Scientist: How does a binder cover exposed hydrophobic side chains, spread over both helices and strands, while satisfying the polar groups between them? That is the problem posed by this site on a DUF3853 family protein from Weeksellaceae.

The target sequence is MKNIDPKTPIWQLTVEEFVEVSKNLNSEKKYEYGLKGLAKILGCSVSKASEVKSSGILNKAIIQNGNIIIIDKEKALELFGK

The starting 87-residue minibinder is SLAKVQEMMMDALHVVKQALEEIAEVKSEKIRARKEAKVYKLIDRLLKRTRRIVRKYPYDDKKMERLVEKAVTDTMLDVMAIVEAPN

Predicted starting complex, target first:
Amino acid sequence: MKNIDPKTPIWQLTVEEFVEVSKNLNSEKKYEYGLKGLAKILGCSVSKASEVKSSGILNKAIIQNGNIIIIDKEKALELFGK
Amino acid sequence: SLAKVQEMMMDALHVVKQALEEIAEVKSEKIRARKEAKVYKLIDRLLKRTRRIVRKYPYDDKKMERLVEKAVTDTMLDVMAIVEAPN
Repeated sequence: MKNIDPKTPIWQLTVEEFVEVSKNLNSEKKYEYGLKGLAKILGCSVSKASEVKSSGILNKAIIQNGNIIIIDKEKALELFGK
Repeated sequence: SLAKVQEMMMDALHVVKQALEEIAEVKSEKIRARKEAKVYKLIDRLLKRTRRIVRKYPYDDKKMERLVEKAVTDTMLDVMAIVEAPN
């Protein structure tokens, strides 16, 4: 398990190996979730985050189905801060 | 290309890591175990689905990438639905 080559194609891993590799990823969060997560990224209130999201400027950074919102932090900051 | 598939699978790894960390903070051991089992099942399905896609379309990069992107996106959304589910 600890000998998993980091270049190993991820789809060739077992479920257990996938989870083990995921635990060893960098601790830096790549995603935030929900309007609360977006507010955290933007450094603003949830109400303001909702307004920014509704404007559509962050659409390319957001994966959403219904109430489930996943935000790519790096891409959202790029789109918003520019 | 297989490099692009690897990038998309890395996205799934990140979401699963964050989901399992959040599930680990759930107070009820029974709820934690149930949610973890569901996440493991989704991972298994993603791995099998991705292997099949790569095997079936080795020379059609656009189709391979589109199908893997769909599989990864579906999995990321389903994993987060488990995390967010009321229990």

Colleague: Binder helices 1 and 2 lie against the target's helical region, while helices 1 and 3 meet its strands. Every structure and binding change here is a computed prediction, with no laboratory measurement behind it. Each round makes substitutions in the best binder so far, called the reference.

Scientist: True or false: D44→Y with R51→F weakens binding.

Colleague: False; predicted binding barely shifts, and the reference stays. On helix 2, Y44 touches target V15 as the aspartate does. F51 gives up arginine's hydrogen bonds to the backbone of target W11 and L13 but rests against target W11 and Q12, which may compensate.

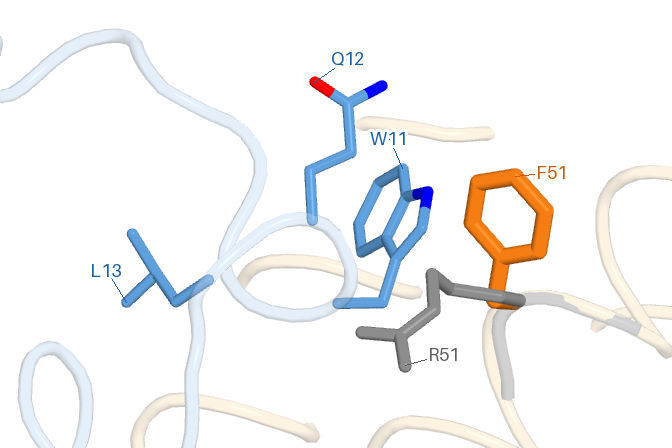
R51→F beside target W11, Q12 and L13, with the old side chain gray, the new one orange and target residues blue. Here and below, any dashes link polar atoms that lie close in one sampled model; the description keeps to bonds found in a majority of the models.

Scientist: Where does the Q6→V, A12→T, K17→R variant land relative to the reference?

Colleague: Below it, in the predictions. On helix 1, T12 leans on target F18, and R17 trades target L25 for S27. V6 loses glutamine's hydrogen bonds to the backbone of target T8 and I10, one possible cost.

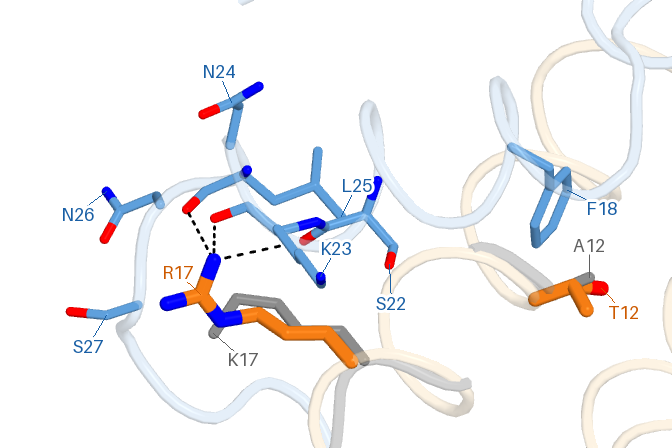
K17→R and A12→T near target F18, S22, L25 and S27.

Scientist: Give me a call on K17→L with L77→R: keep, cut, or indifferent?

Colleague: Cut; predicted binding worsens sharply. In the reference, K17 lies against target S22 and L25, and L77, on helix 3, against target I63, Q64, N65 and I68. Charge may suit those isoleucines poorly, but the variant cannot be placed reliably.

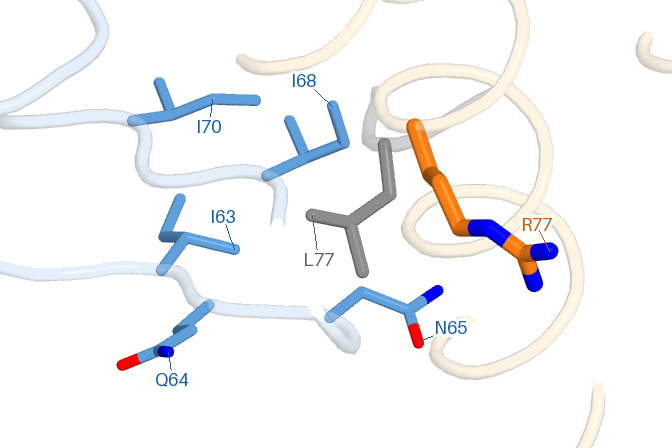
L77→R with target I63, Q64, N65 and I68.

Scientist: Assess whether I43→L, R51→Q and M80→L damage binding.

Colleague: They do; predicted binding suffers badly. L43 retains target V15 and F18, L80 adds target I68, and Q51 loses the hydrogen bond to target L13. Binder L13 also slips off target I10 and V21. No single cause is isolated.

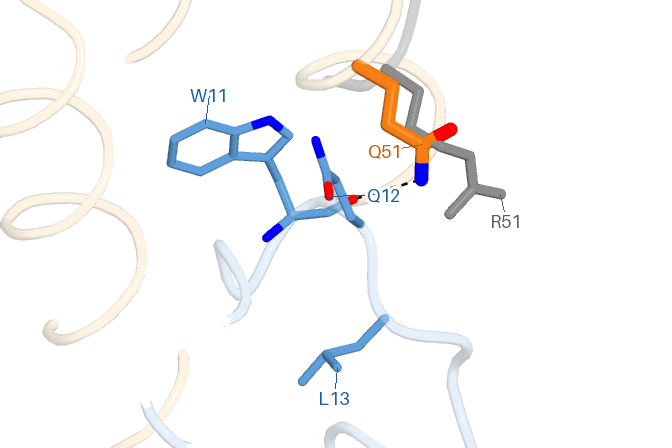
R51→Q beside target W11, Q12 and L13.

Scientist: True or false: D44→L with L77→K makes a weaker binder.

Colleague: True, it is predicted to be weaker. L44 still meets target V15, but K77 lets go of target Q64 and I68, and binder D11 loses its salt bridge to target K30. Lysine may cover the strands less well than branched leucine.

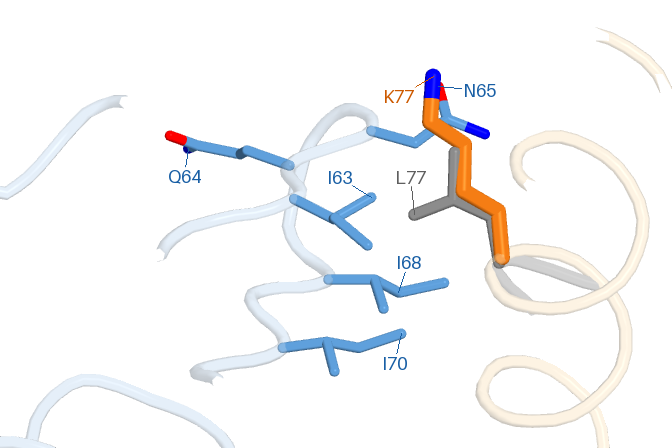
L77→K with target I63, Q64, N65 and I68.

Scientist: Where does M9→E with L13→R land?

Colleague: Below the reference, as modelled. E9 shifts from target W11 toward P9. R13 hydrogen-bonds to the backbone of target P6 and V21 but leaves target I10, and binder Q6 loses its backbone hydrogen bonds. This largely nonpolar patch probably accommodates the charges poorly.

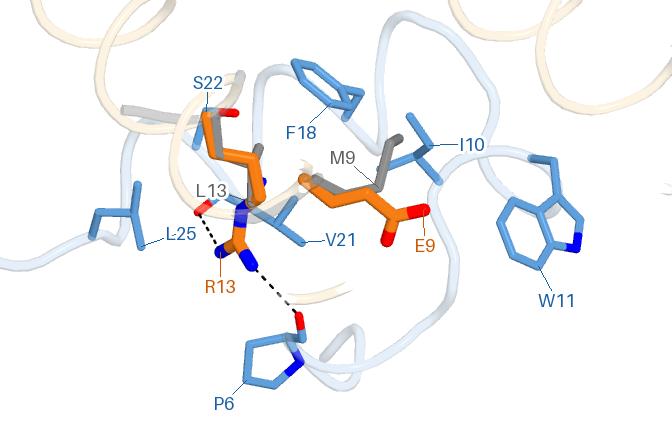
L13→R and M9→E among target P6, I10, W11, F18 and V21.

Scientist: Keep, cut, or indifferent on L47→W with L77→S?

Colleague: Cut; computed binding is far worse, with no dependable bound structure. Tryptophan may crowd the space L47 fills between target W11, V15 and F18, while serine would offer the strands little hydrophobic surface.

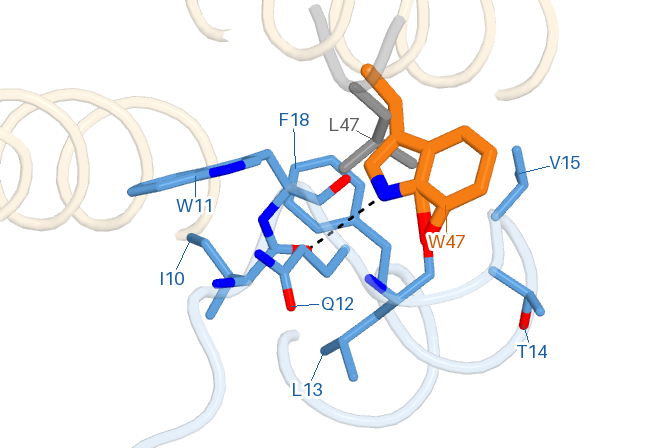
L47→W near target W11, V15 and F18.

Scientist: Do D44→S and M76→V damage binding?

Colleague: They do; predicted binding suffers. S44 only grazes target V15, and V76 meets target I70 in place of Y31 and I63. Binder A81 also loses target I68. The shorter side chains may lack the necessary reach.

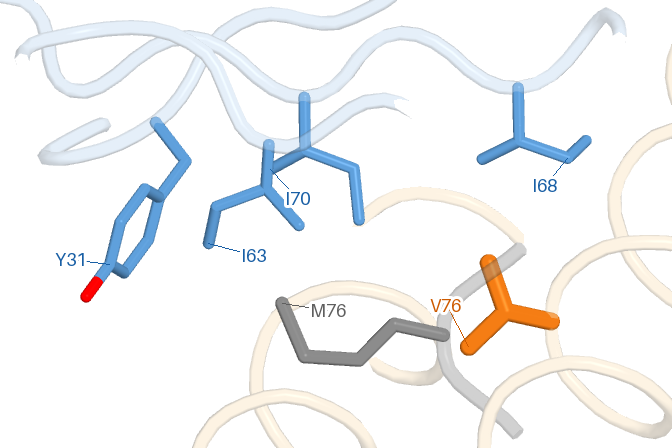
M76→V with target Y31, I63, I68 and I70.

Scientist: True or false: V15→L in the binder weakens binding.

Colleague: False; predicted binding strengthens, and this becomes the reference. From helix 1, valine reaches only target Y31, whereas leucine also reaches target Y33 and I70. The added nonpolar contact apparently outweighs a lost hydrogen bond between binder D11 and target Y31.

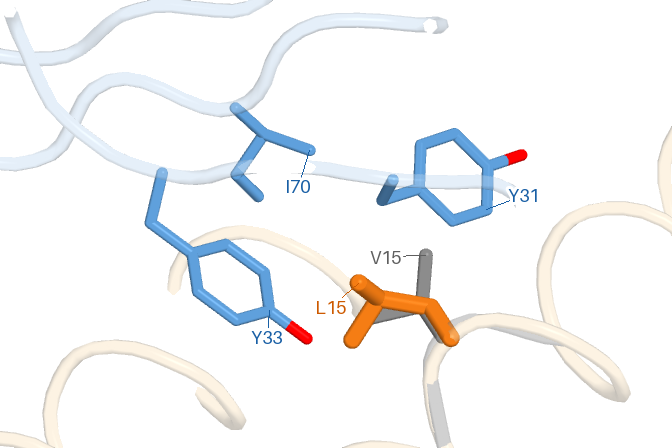
V15→L beside target Y31, Y33 and I70.

Scientist: Where does L15→F land relative to this reference?

Colleague: Below it, by prediction. Phenylalanine touches the same target residues as leucine, while binder D11 loses its salt bridge to target K30. The rigid ring may be too bulky to sit as comfortably.

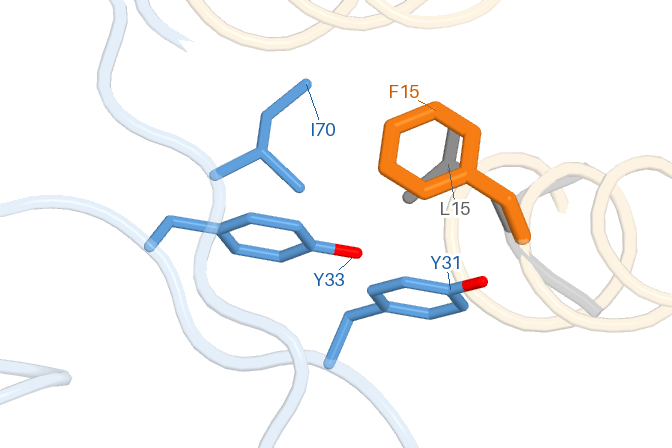
L15→F beside target Y31, Y33 and I70.

Scientist: What is your call on L47→D?

Colleague: Cut; predicted binding falls steeply. Leucine nestles among target W11, V15 and F18, while aspartate merely brushes target I10 and W11. The likely penalty is lost hydrophobic packing, plus a carboxylate placed where it is poorly hydrated.

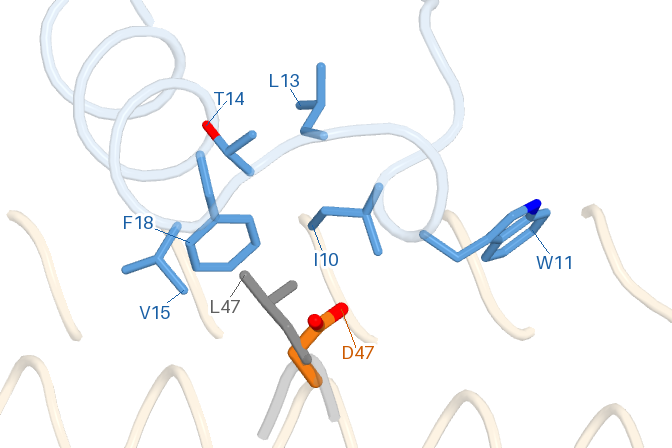
L47→D near target I10, W11, V15 and F18.

Scientist: Assess whether Q6→Y, T73→V and L77→H damage binding.

Colleague: They do; modelled binding suffers greatly. Y6 loses the backbone hydrogen bonds and its contact with target W11, while V73 stays on target I63. H77 bonds to the backbone of target N65 but leaves target I63 and Q64. Either set of losses could matter.

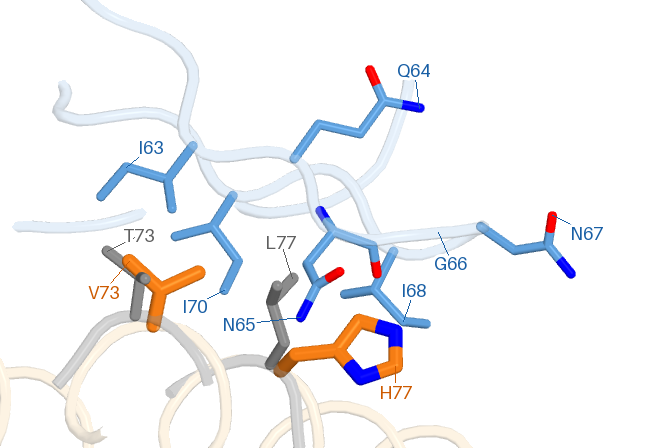
L77→H and T73→V with target I63, Q64, N65 and I68.

Scientist: True or false: Q6→W with D11→F weakens binding.

Colleague: True, predicted binding is much weaker. W6 spreads along target T8 through W11 without hydrogen bonding. F11 exchanges the salt bridge for contact with target Y31 and I63, which binder M76 loses. The aromatic surface seems a poor replacement for those interactions.

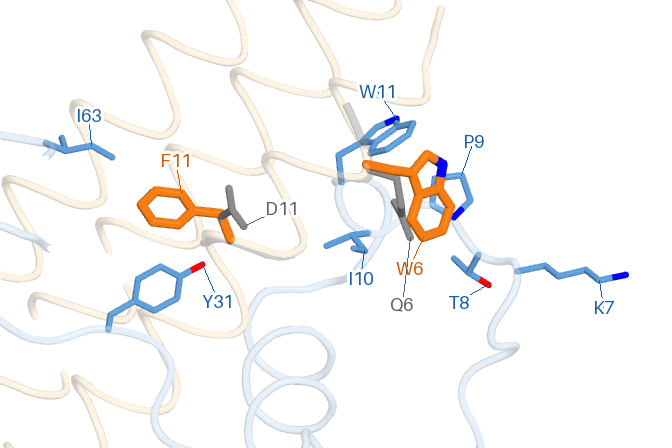
Q6→W and D11→F with target T8, I10, W11, Y31 and I63.

Scientist: Where does L77→F land on its own?

Colleague: Far below the reference in predicted binding. Phenylalanine retains leucine's partners and adds target I70, but binder T73 and M76 both lose target I63. The ring may wedge its neighbours away, suggesting that shape matters here as well as hydrophobicity.

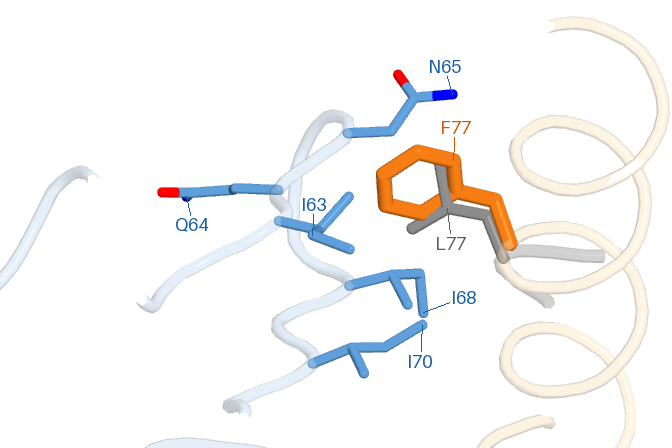
L77→F with target I63, Q64, N65, I68 and I70.

Scientist: Keep, cut, or indifferent on binder L13→M with I43→V?

Colleague: Keep; predicted binding improves, and both join the reference. M13 holds leucine's contacts with target I10, F18, V21 and S22 and extends to target L25. V43 stays on target V15 and F18. Methionine's flexible reach may help, though this round cannot separate the substitutions.

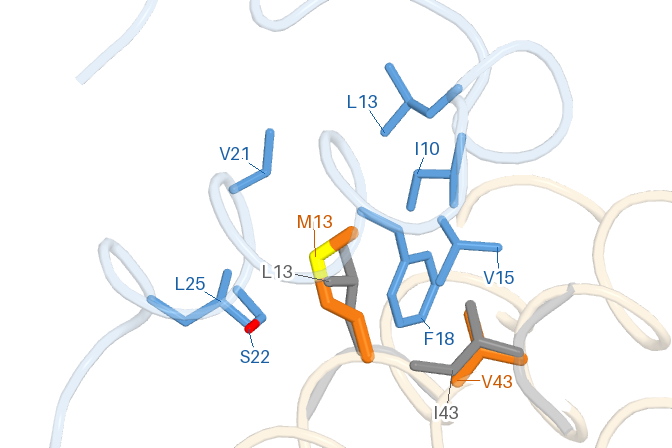
L13→M and I43→V among target I10, V15, F18, V21, S22 and L25.

Scientist: Do Q6→N, K41→R and M64→R damage binding?

Colleague: They don't; computed binding improves, and all three carry forward. N6 keeps the hydrogen bond to the backbone of target I10 but loses that to target T8. Binder positions 41 and 64 make no lasting target contact before or after. The contacts don't explain the gain.

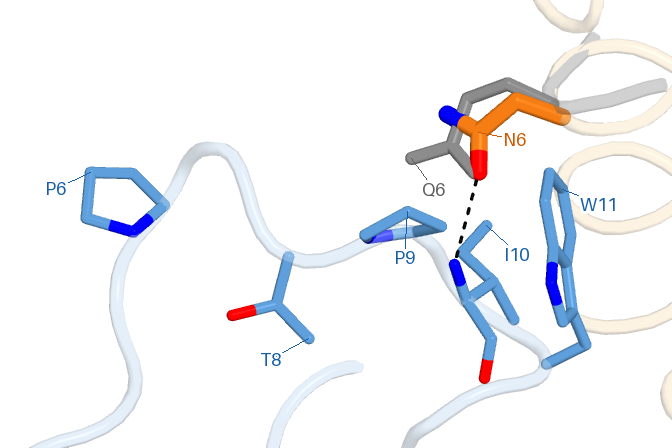
Q6→N beside target T8, P9, I10 and W11.

Scientist: True or false: Q18→A makes a weaker binder.

Colleague: True, a far weaker one by prediction. This helix 1 glutamine hydrogen-bonds to target Y33 and the backbone of target K30 and Y31. Alanine scarcely reaches target Y33, so losing that polar network is the likely cause.

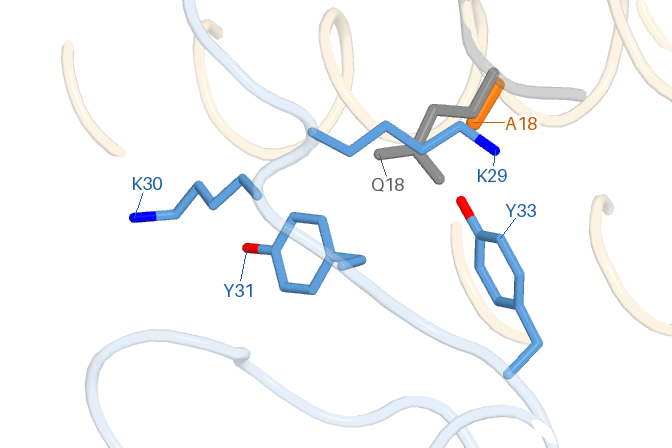
Q18→A with target K29, K30, Y31 and Y33.

Scientist: Where does the M9→L, L77→F, A81→L variant land?

Colleague: Far below the reference, as computed. L9 and L81 keep their predecessors' partners, and F77 again adds target I70. Binder L47 loses target W11, and binder E22 its hydrogen bond to target Y33. F77 is the natural suspect, given its earlier result alone.

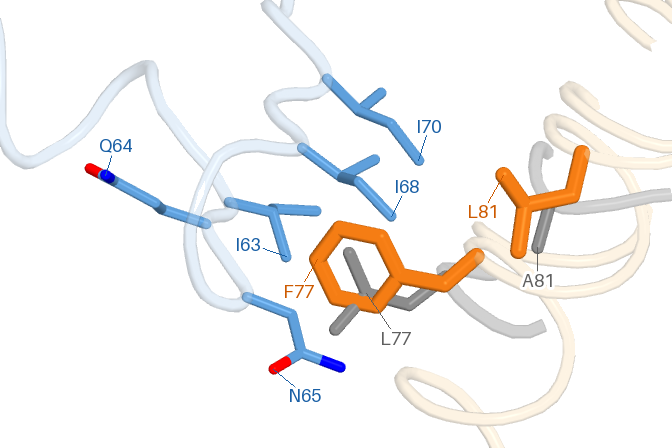
L77→F and A81→L near target I63, N65, I68 and I70.

Scientist: Give me a call on L2→Q, K17→Q and R51→V.

Colleague: Cut; predicted binding worsens. Q2 and V51 still touch target W11, but V51 lacks arginine's hydrogen bonds and Q17 loses target L25. The F51 variant tolerates losing those same bonds, so they may not be the whole explanation.

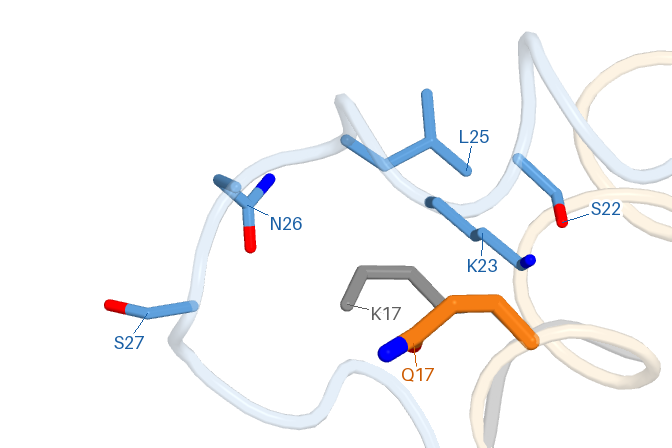
K17→Q near target S22, K23 and L25.

Scientist: Which design is best overall?

Colleague: The one carrying Q6→N, L13→M, V15→L, K41→R, I43→V and M64→R. It is predicted to bind far better than the start, with a confidently modelled interface.

Its sequence is SLAKVNEMMMDAMHLVKQALEEIAEVKSEKIRARKEAKVYRLVDRLLKRTRRIVRKYPYDDKKRERLVEKAVTDTMLDVMAIVEAPN

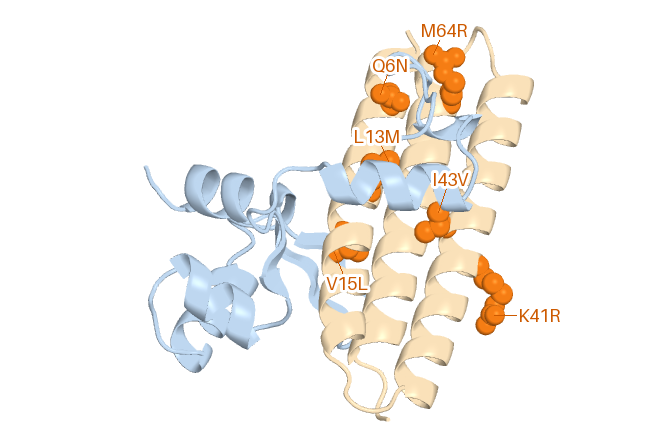
The final complex, with the target pale blue, the binder pale orange and side chains that differ from the start as orange spheres.

Scientist: So what does this target want from a binder?

Colleague: The predictions favor well-fitted nonpolar side chains on both patches. Against target I10, W11, V15 and F18, that means binder L47, along with M13 and V43, which are supported only as a pair. Against the target's strands, it means leucine at binder position 15, ahead of valine or phenylalanine, and leucine at 77, where every variant with a replacement fares worse.

They also favor polar groups that meet the target's backbone: binder Q18 most clearly, and probably an amide at position 6. Avoid aspartate at binder position 47, phenylalanine at 15 or 77, and trimming Q18 to alanine. Charges at 9, 13 or 77 and aromatics at 6 also look unfavorable, though that evidence comes only from combined substitutions.